Substitutions in a nanobody against an EthD domain-containing protein

The starting design was a nanobody (VHH) modelled with its CDR3 along a strand of an EthD domain-containing protein from leotiomyceta and its framework against a neighbouring helix. Structures and outcomes alike were computational: predicted interfaces, not assays, ranked the variants.

Target: MGFNATVLYPNEPDTTFDMKYYLSNHMPLVEERFKKYGLKSWEVIQFYDTAAGGSSAQQQKQSGEEKPPFVTGCTLVWDSPDQLGAAMSSEDAKPVLDDIKNFCNKGPVFLGGQVVGKSST

Starting design: DVQLVESGGGLVQPGGSLRLSCAASGFTVSTYETGWFRQAPGKEREFIGTISAGGGNTWYAVSEKGRFTISRDNSKNTLYLQMNSLRPEDTAVYYCARAKSPNMGFVYGYWGQGTLVTVSS

The predicted pose of the binder on its target:
């Protein structure tokens, strides 16, 4: 069973998130820096607005109670908590964390957890 | 000012036990994930384990799971590392660390100065 990190970027009225930079610059940086600590894979999700049943750009993130709580999520897949801990406590974590300001004006929620169930199909 | 001060290091015989303390000031220890790391001379910093802010979860490096125990005393604002069955390979400087923010577990922003543990050979 694996150990994953889930990173969630908050959706607040003034949130900006640059998905092009994230996928073209940030995620390759993450992969380059963390692969040696055992990062197996990653997956990025752009969350849809659930209120109107349609896809939304950031322009629909106004002062409504129906907006999703996060704009973007990323799952980083590891085998064990010591791999995640080693990566995040290393000097390689600094450029990754420092890069956040280049694509998002909000600090993320960062959650580590043990995978307790999955399908292998 | 956030400070973490480790103590309790020293010389111990192989097979012995030692309890390290990490006195926290400038924050309430139960508000943040905190953990223990070590660094032997010439080696990278190694993750030992962490305890969640609520205290309900502890995560350990696979190699240390049976010998080391993290605990916390909220009334003393202090984190502990109980180390048993010590070996010469456990010789290192031991550090405690605090998460950068309450929402960023496994992302460490504050470190202590370290305490030296020497297991005699």
């Amino acid at each position: 069973m694996g150990f994953n990190a889930t990173v969630l970027y908050p959706n607040e009225p003034d949130t900006t998130f640059d998905m092009k930079y994230y996928l073209s610059n940030h995620m390759p940086l993450v992969e380059e820096r963390f692969k040696k600590y055992g990062l197996k894979s990653w997956e990025v999700i752009q969350f849809y607005d659930t209120a109107a049943g349609g896809s939304s750009a950031q322009q629909q993130k106004q002062s409504g109670e129906e907006k999703p709580p996060f704009v973007t999520g990323c799952t980083l897949v590891w085998d064990s908590p010591d791999q995640l801990g080693a990566a995040m406590s290393s000097e390689d974590a600094k450029p990754v964390l420092d890069d956040i300001k280049n694509f998002c004006n909000k600090g993320p929620v960062f959650l580590g957890g043990q995978v307790v169930g999955k399908s292998s199909t | 000012d956030v400070q973490l001060v480790e103590s309790g290091g020293g010389l111990v015989q192989p097979g012995g036990s030692l309890r390290l303390s990490c006195a926290a000031s400038g924050f309430t220890v139960s508000t943040y994930e905190t953990g223990w790391f070590r660094q032997a001379p010439g080696k990278e910093r190694e993750f030992i384990g962490t305890i969640s802010a609520g205290g309900g979860n502890t995560w350990y490096a696979v190699s240390e799971k049976g010998r080391f125990t993290i605990s916390r005393d909220n009334s003393k604002n202090t984190l502990y590392l109980q180390m048993n069955s010590l070996r010469p390979e456990d010789t290192a400087v031991y550090y405690c660390a605090r998460a950068k923010s309450p929402n960023m577990g496994f992302v460490y922003g504050y470190w202590g100065q370290g305490t030296l543990v020497t297991v005699s050979s």

Numbering is sequential along each chain, not by antibody convention. In CDR3, N103 and G105 formed backbone hydrogen bonds with target F110, while M104, F106 and V107 covered the surrounding hydrophobic surface. Binder W59 in CDR2 lay against target F3 and Q114, and framework residues F37, F47, A61 and W111 met the target helix between P81 and S89. Each round started from the best design so far, termed the parent sequence.

Round 1. For V to I at position 107, predicted binding was lower. Valine had rested against target M88, L97 and F110, whereas the variant could not be placed reliably. The site may have had little room for an extra carbon.

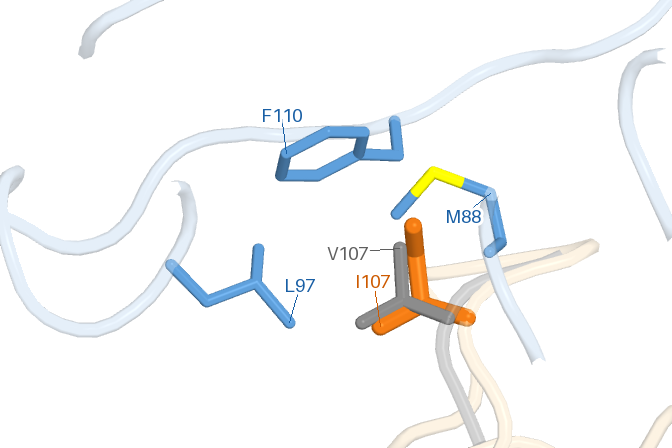
V to I at position 107, with the old side chain gray, the new one orange, and target M88, L97 and F110 blue. Here and below, any dashes link polar atoms that lie close in one sampled model; the discussion ignores those that don't recur across predictions.

Round 2. Introducing F to G at position 106 decreased predicted affinity. The ring had contacted target F3, L84, F110 and G112, and without it no dependable binding mode emerged. Glycine presumably left this hydrophobic patch uncovered.

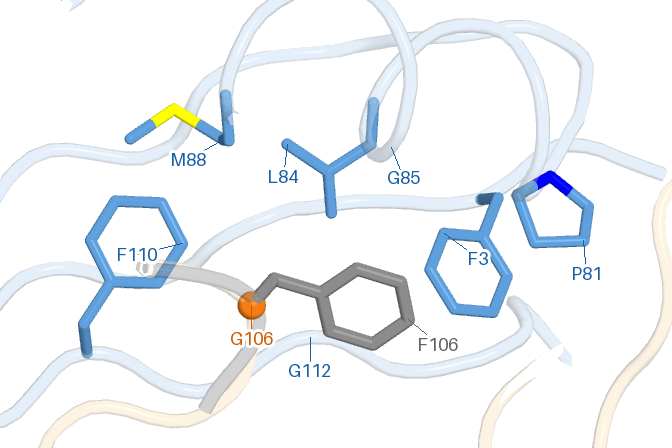
F to G at position 106, overlaid on the parent pose, near target F3, L84 and F110.

Round 3. After M to L at position 104, modelled binding moved downward. Methionine had lain against target P108 and F110; with leucine, the binder's placement became uncertain. A flexible, unbranched chain may have fitted better than a branched one of similar size.

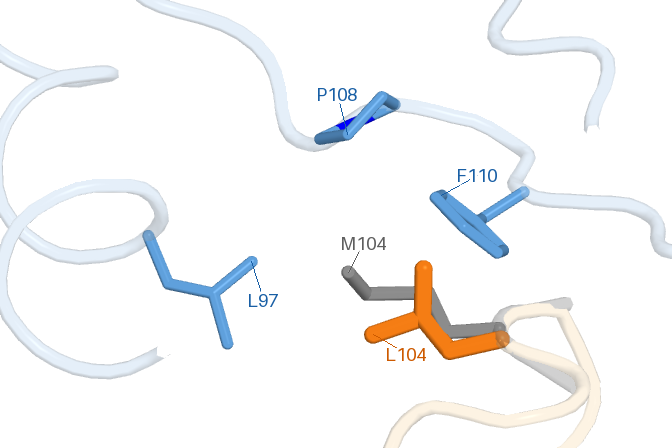
M to L at position 104, near target L97, P108 and F110.

Round 4. N to L at position 103 was a predicted loss for binding. Asparagine had touched target V109 and bonded to the F110 backbone, but the variant had no well-defined pose. Since leucine offers the same backbone groups, its shape or lack of polarity was the likelier cause.

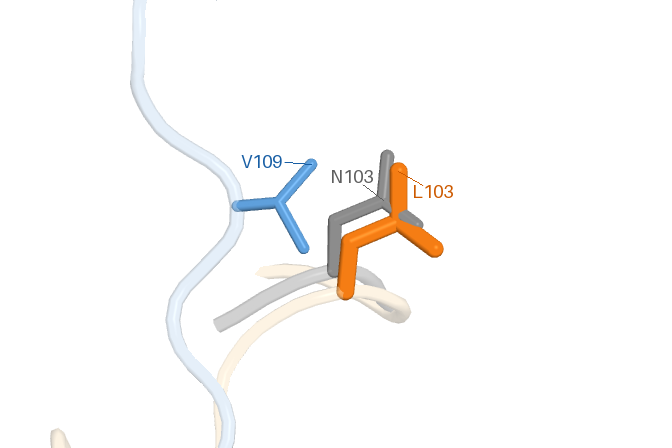
N to L at position 103, overlaid on the parent pose, beside target V109.

Round 5. For G to Y at position 105, computed binding was lower. Glycine had paired with the backbone of target F110, and the variant gave no trustworthy complex. A bulky ring may have disturbed the loop's approach to the strand.

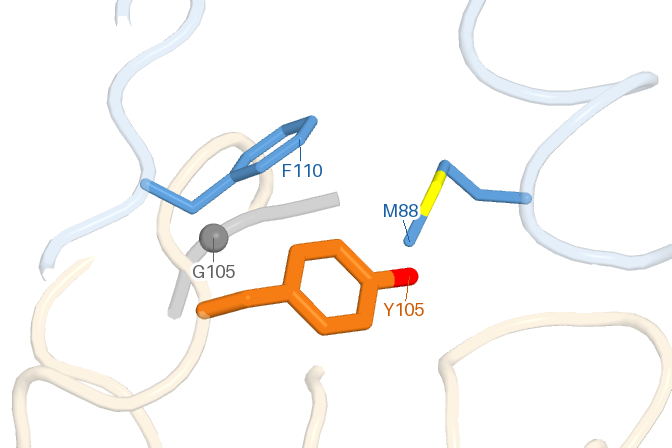
G to Y at position 105, near target M88 and F110.

Round 6. Introducing N to G at position 103, F to Y at 106 and V to L at 107 decreased predicted affinity. All three original residues had engaged target F110, and the new arrangement was unresolved. Added flexibility, a buried hydroxyl or crowding could each have contributed.

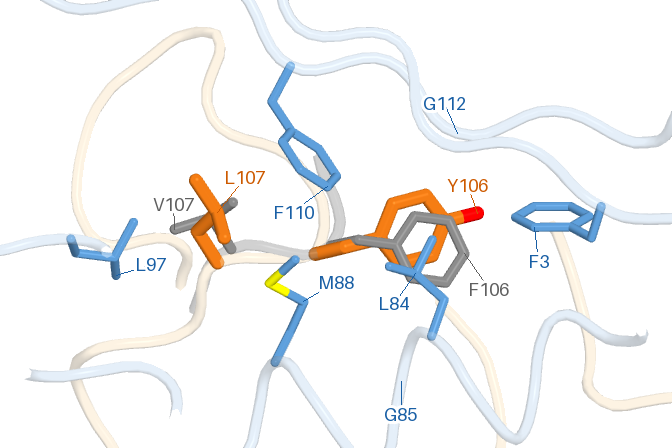
F to Y at position 106 and V to L at 107, near target F3, M88 and F110.

Round 7. After M to I at position 104, G to I at 105 and V to M at 107, modelled binding moved downward. Contacts with target M88, L97, P108 and F110 gave way to an uncertain pose. Hydrophobicity alone apparently did not suffice, although no single substitution could be blamed.

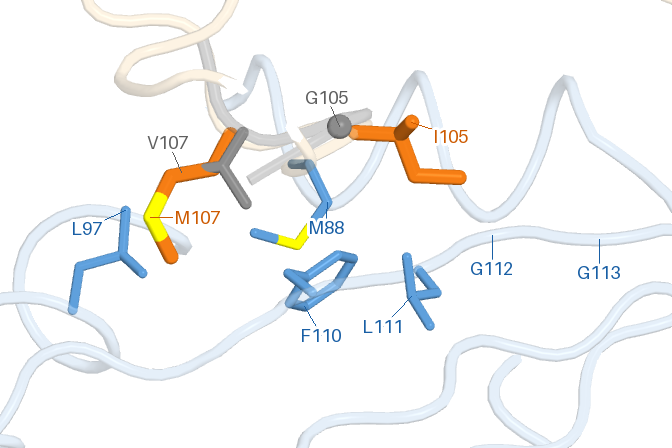
G to I at position 105 and V to M at 107, overlaid on the parent pose, near target M88, F110 and L111.

Round 8. W to Q at position 59 was a predicted gain for binding and was carried forward. Glutamine kept the contact with target F3 and exchanged Q114 for P81. Binder V62 gained a backbone hydrogen bond to target D82, while binder F106 gained target P81 and G85 but lost F110. The smaller side chain probably let the nanobody settle against the helix.

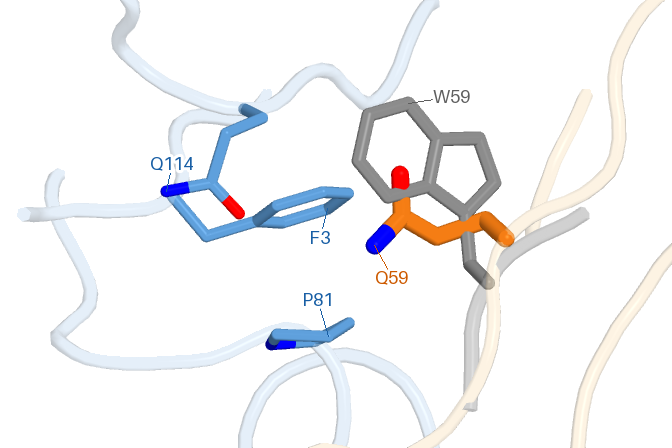
W to Q at position 59, near target F3, P81 and Q114.

Round 9. For K to R at position 100, N to R at 103 and G to D at 105, predicted binding was higher, and all three entered the parent sequence. R100 grazed target L97, where lysine had made no lasting contact. Both backbone bonds to target F110 persisted, but in this model position 103 lost target V109 and binder F106 lost target P81. The contacts did not explain the gain.

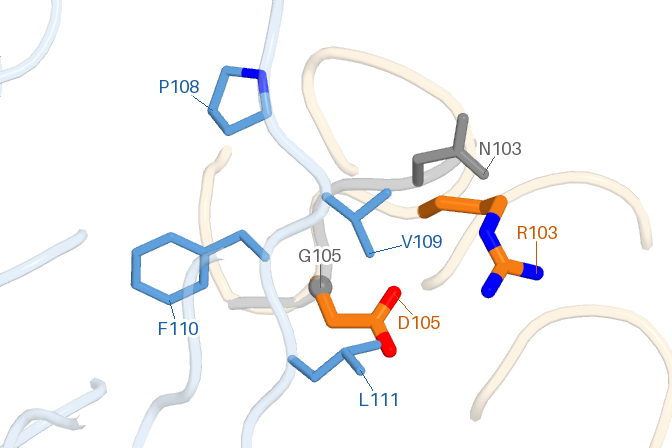
N to R at position 103 and G to D at 105, along target P108 to L111.

Round 10. Introducing F to W at position 106 greatly increased predicted affinity, and the substitution was retained. Tryptophan kept phenylalanine's contacts with target F3, L84, G85 and G112 and added P81 and F110. The larger indole appeared to span helix and strand more fully.

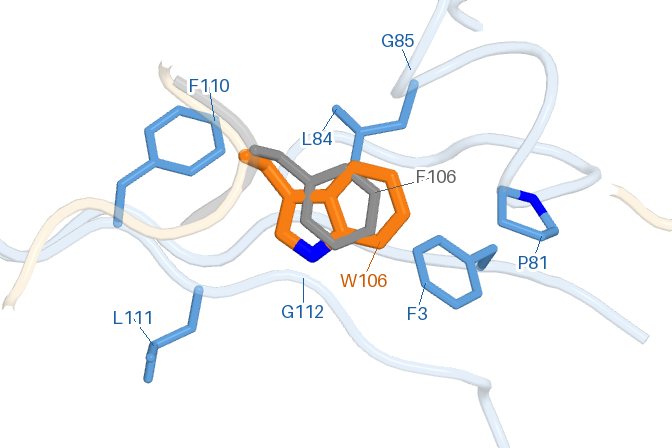
F to W at position 106, near target F3, P81, L84 and F110.

Round 11. After Q to W at position 59, D to A at 105 and W to G at 106, modelled binding moved sharply downward. The original residues had engaged both helix and strand; the variant had no reliable placement. Rounds 2 and 8 suggested that losing the ring and restoring W59 both contributed.

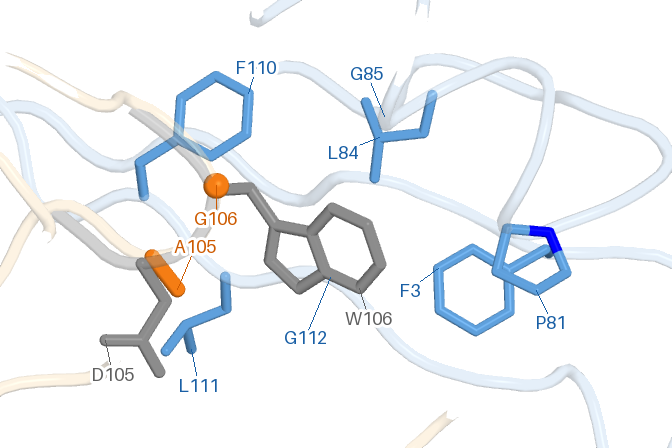
D to A at position 105 and W to G at 106, overlaid on the parent pose, near target F3, L84 and F110.

Round 12. A to G at position 53, G to R at 54 and W to F at 106 were together a large predicted loss. Neither CDR2 position made steady contact before or after. Phenylalanine kept target F3, L84 and G112 but lost P81, G85 and F110, making this reversal of round 10 the probable cause.

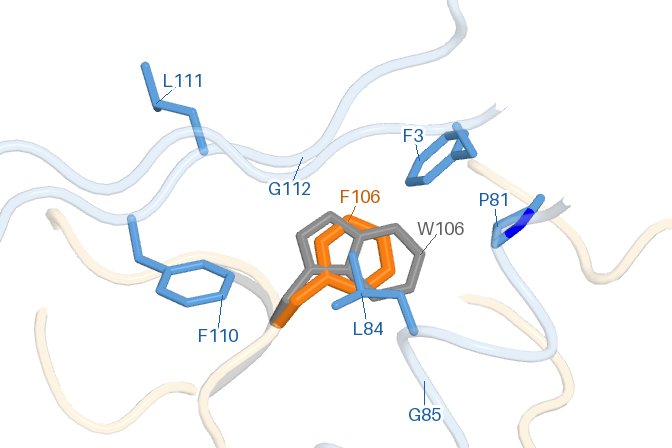
W to F at position 106, near target F3, P81, G85 and F110.

Round 13. For V to I at position 29, S to G at 101 and D to A at 105, computed binding was lower. Positions 29 and 101 remained without stable contacts. A105 preserved the backbone bond to target F110, but binder M104 lost its hold on that residue. A looser loop or the missing charge may have mattered; the effects were not separated.

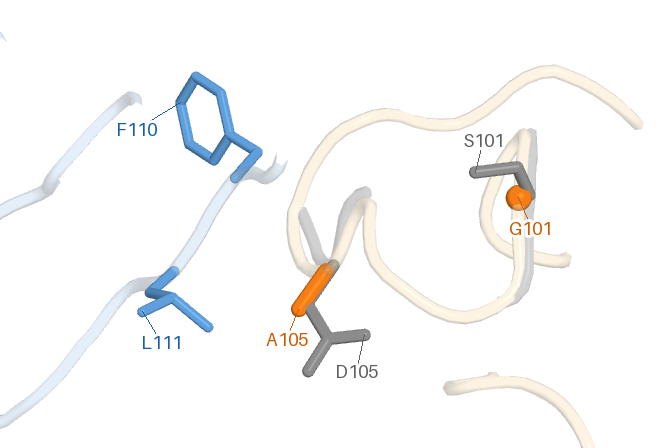
S to G at position 101 and D to A at 105, with target F110 and L111.

Round 14. Introducing Q to W at position 59, W to I at 106 and V to I at 107 greatly decreased predicted affinity. Packing across the target's hydrophobic patch gave way to an undetermined pose. W59 and I107 had each been unfavorable alone, and isoleucine probably could not match the indole's reach.

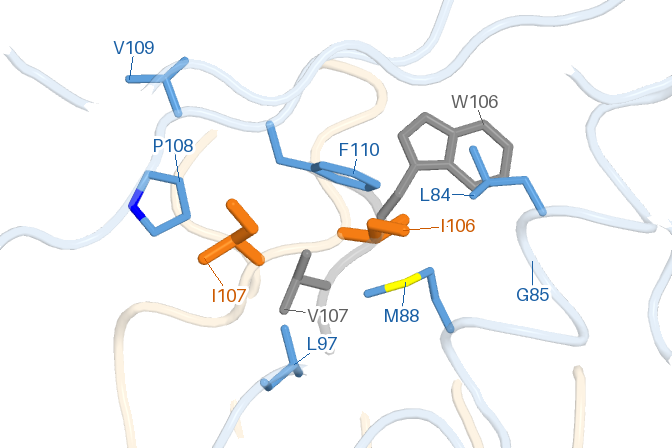
W to I at position 106 and V to I at 107, near target L84, M88 and F110.

Round 15. After R to Y at position 100, modelled binding moved neither up nor down appreciably, and the parent sequence was kept. Arginine's marginal contact with target L97 disappeared, while binder R103 gained a hydrogen bond to the backbone of target G107. Position 100 appeared peripheral.

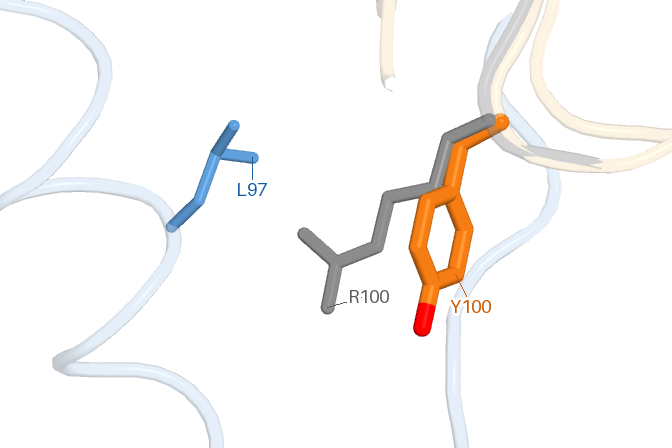
R to Y at position 100, with target L97.

Round 16. Q to I at position 59, R to I at 103 and D to F at 105 amounted to a large predicted loss. All three positions kept their contacts, and F105 added packing against target F110 and L111. However, binder V62 lost target P81 and binder M104 lost target F110. Replacing polar groups with hydrophobic ones may have cost more than the new packing returned.

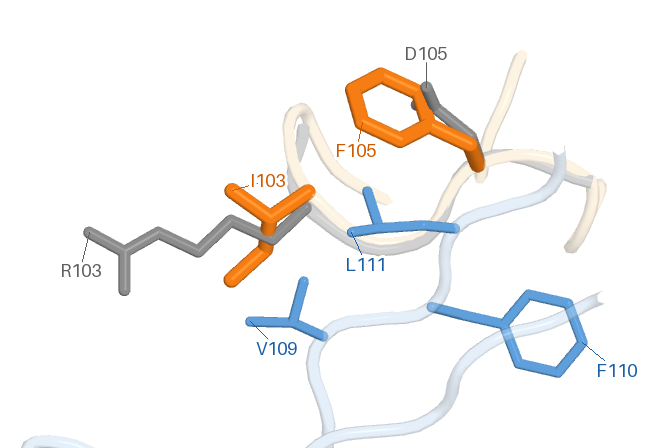
R to I at position 103 and D to F at 105, along target V109 to L111.

Round 17. For Q to W at position 59, D to V at 105 and V to I at 107, predicted binding was much lower. The original residues had met target F3, P81, M88, L97 and F110, whereas the variant's contacts could not be assigned. Rounds 1 and 8 implicated I107 and W59, leaving the role of V105 unknown.

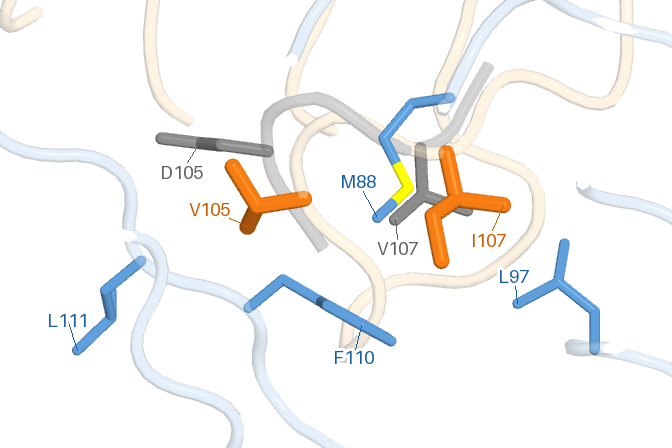
D to V at position 105 and V to I at 107, near target M88, L97 and F110.

Round 18. Introducing R to E at position 103 greatly decreased predicted affinity. In the parent sequence, arginine lay against target V109 and bonded to the F110 backbone; glutamate yielded no credible pose. The charge reversal was a plausible cause, although arginine had shown no salt bridge.

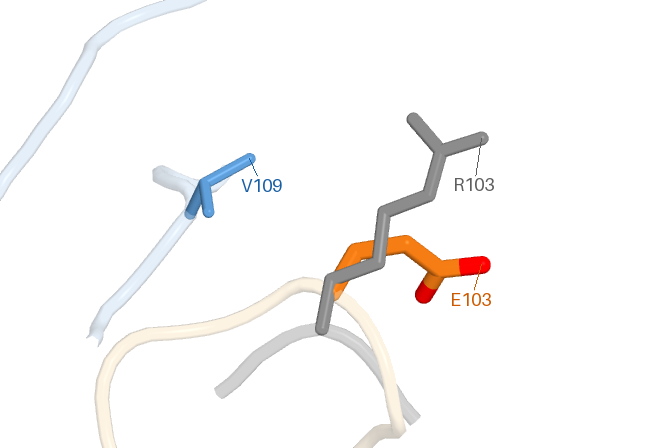
R to E at position 103, overlaid on the parent pose, beside target V109.

The best design was that of round 10, carrying Q59, R100, R103, D105 and W106. It ranked far above the start, and its interface was predicted with confidence.

Final design: DVQLVESGGGLVQPGGSLRLSCAASGFTVSTYETGWFRQAPGKEREFIGTISAGGGNTQYAVSEKGRFTISRDNSKNTLYLQMNSLRPEDTAVYYCARARSPRMDWVYGYWGQGTLVTVSS

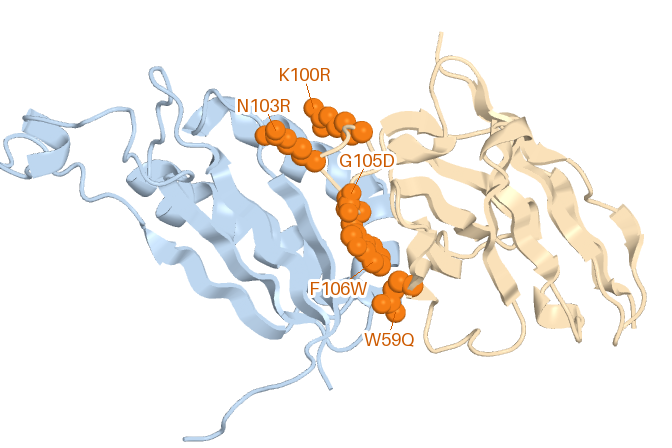
The final complex, with the target pale blue, the binder pale orange and side chains differing from the start as orange spheres.

Overall, the predictions favored a binder that paired with the target strand at F110 while covering the hydrophobic surface between strand and helix. Binder position 106 did best with a large aromatic, tryptophan, flanked by flexible methionine at 104 and compact valine at 107. Positions 103 and 105 supplied the backbone bonds and fared best with arginine and aspartate, although these arrived together with R100 and their separate benefits were not established. At position 59, glutamine was preferred to tryptophan. Framework F37, F47 and W111 lay against the helix, and V62 and S63 hydrogen-bonded to target D82, though none of these was varied. The predictions argued against smaller residues at 106, larger ones at 107, leucine at 104, hydrophobic or acidic residues at 103, and aromatic bulk at 105.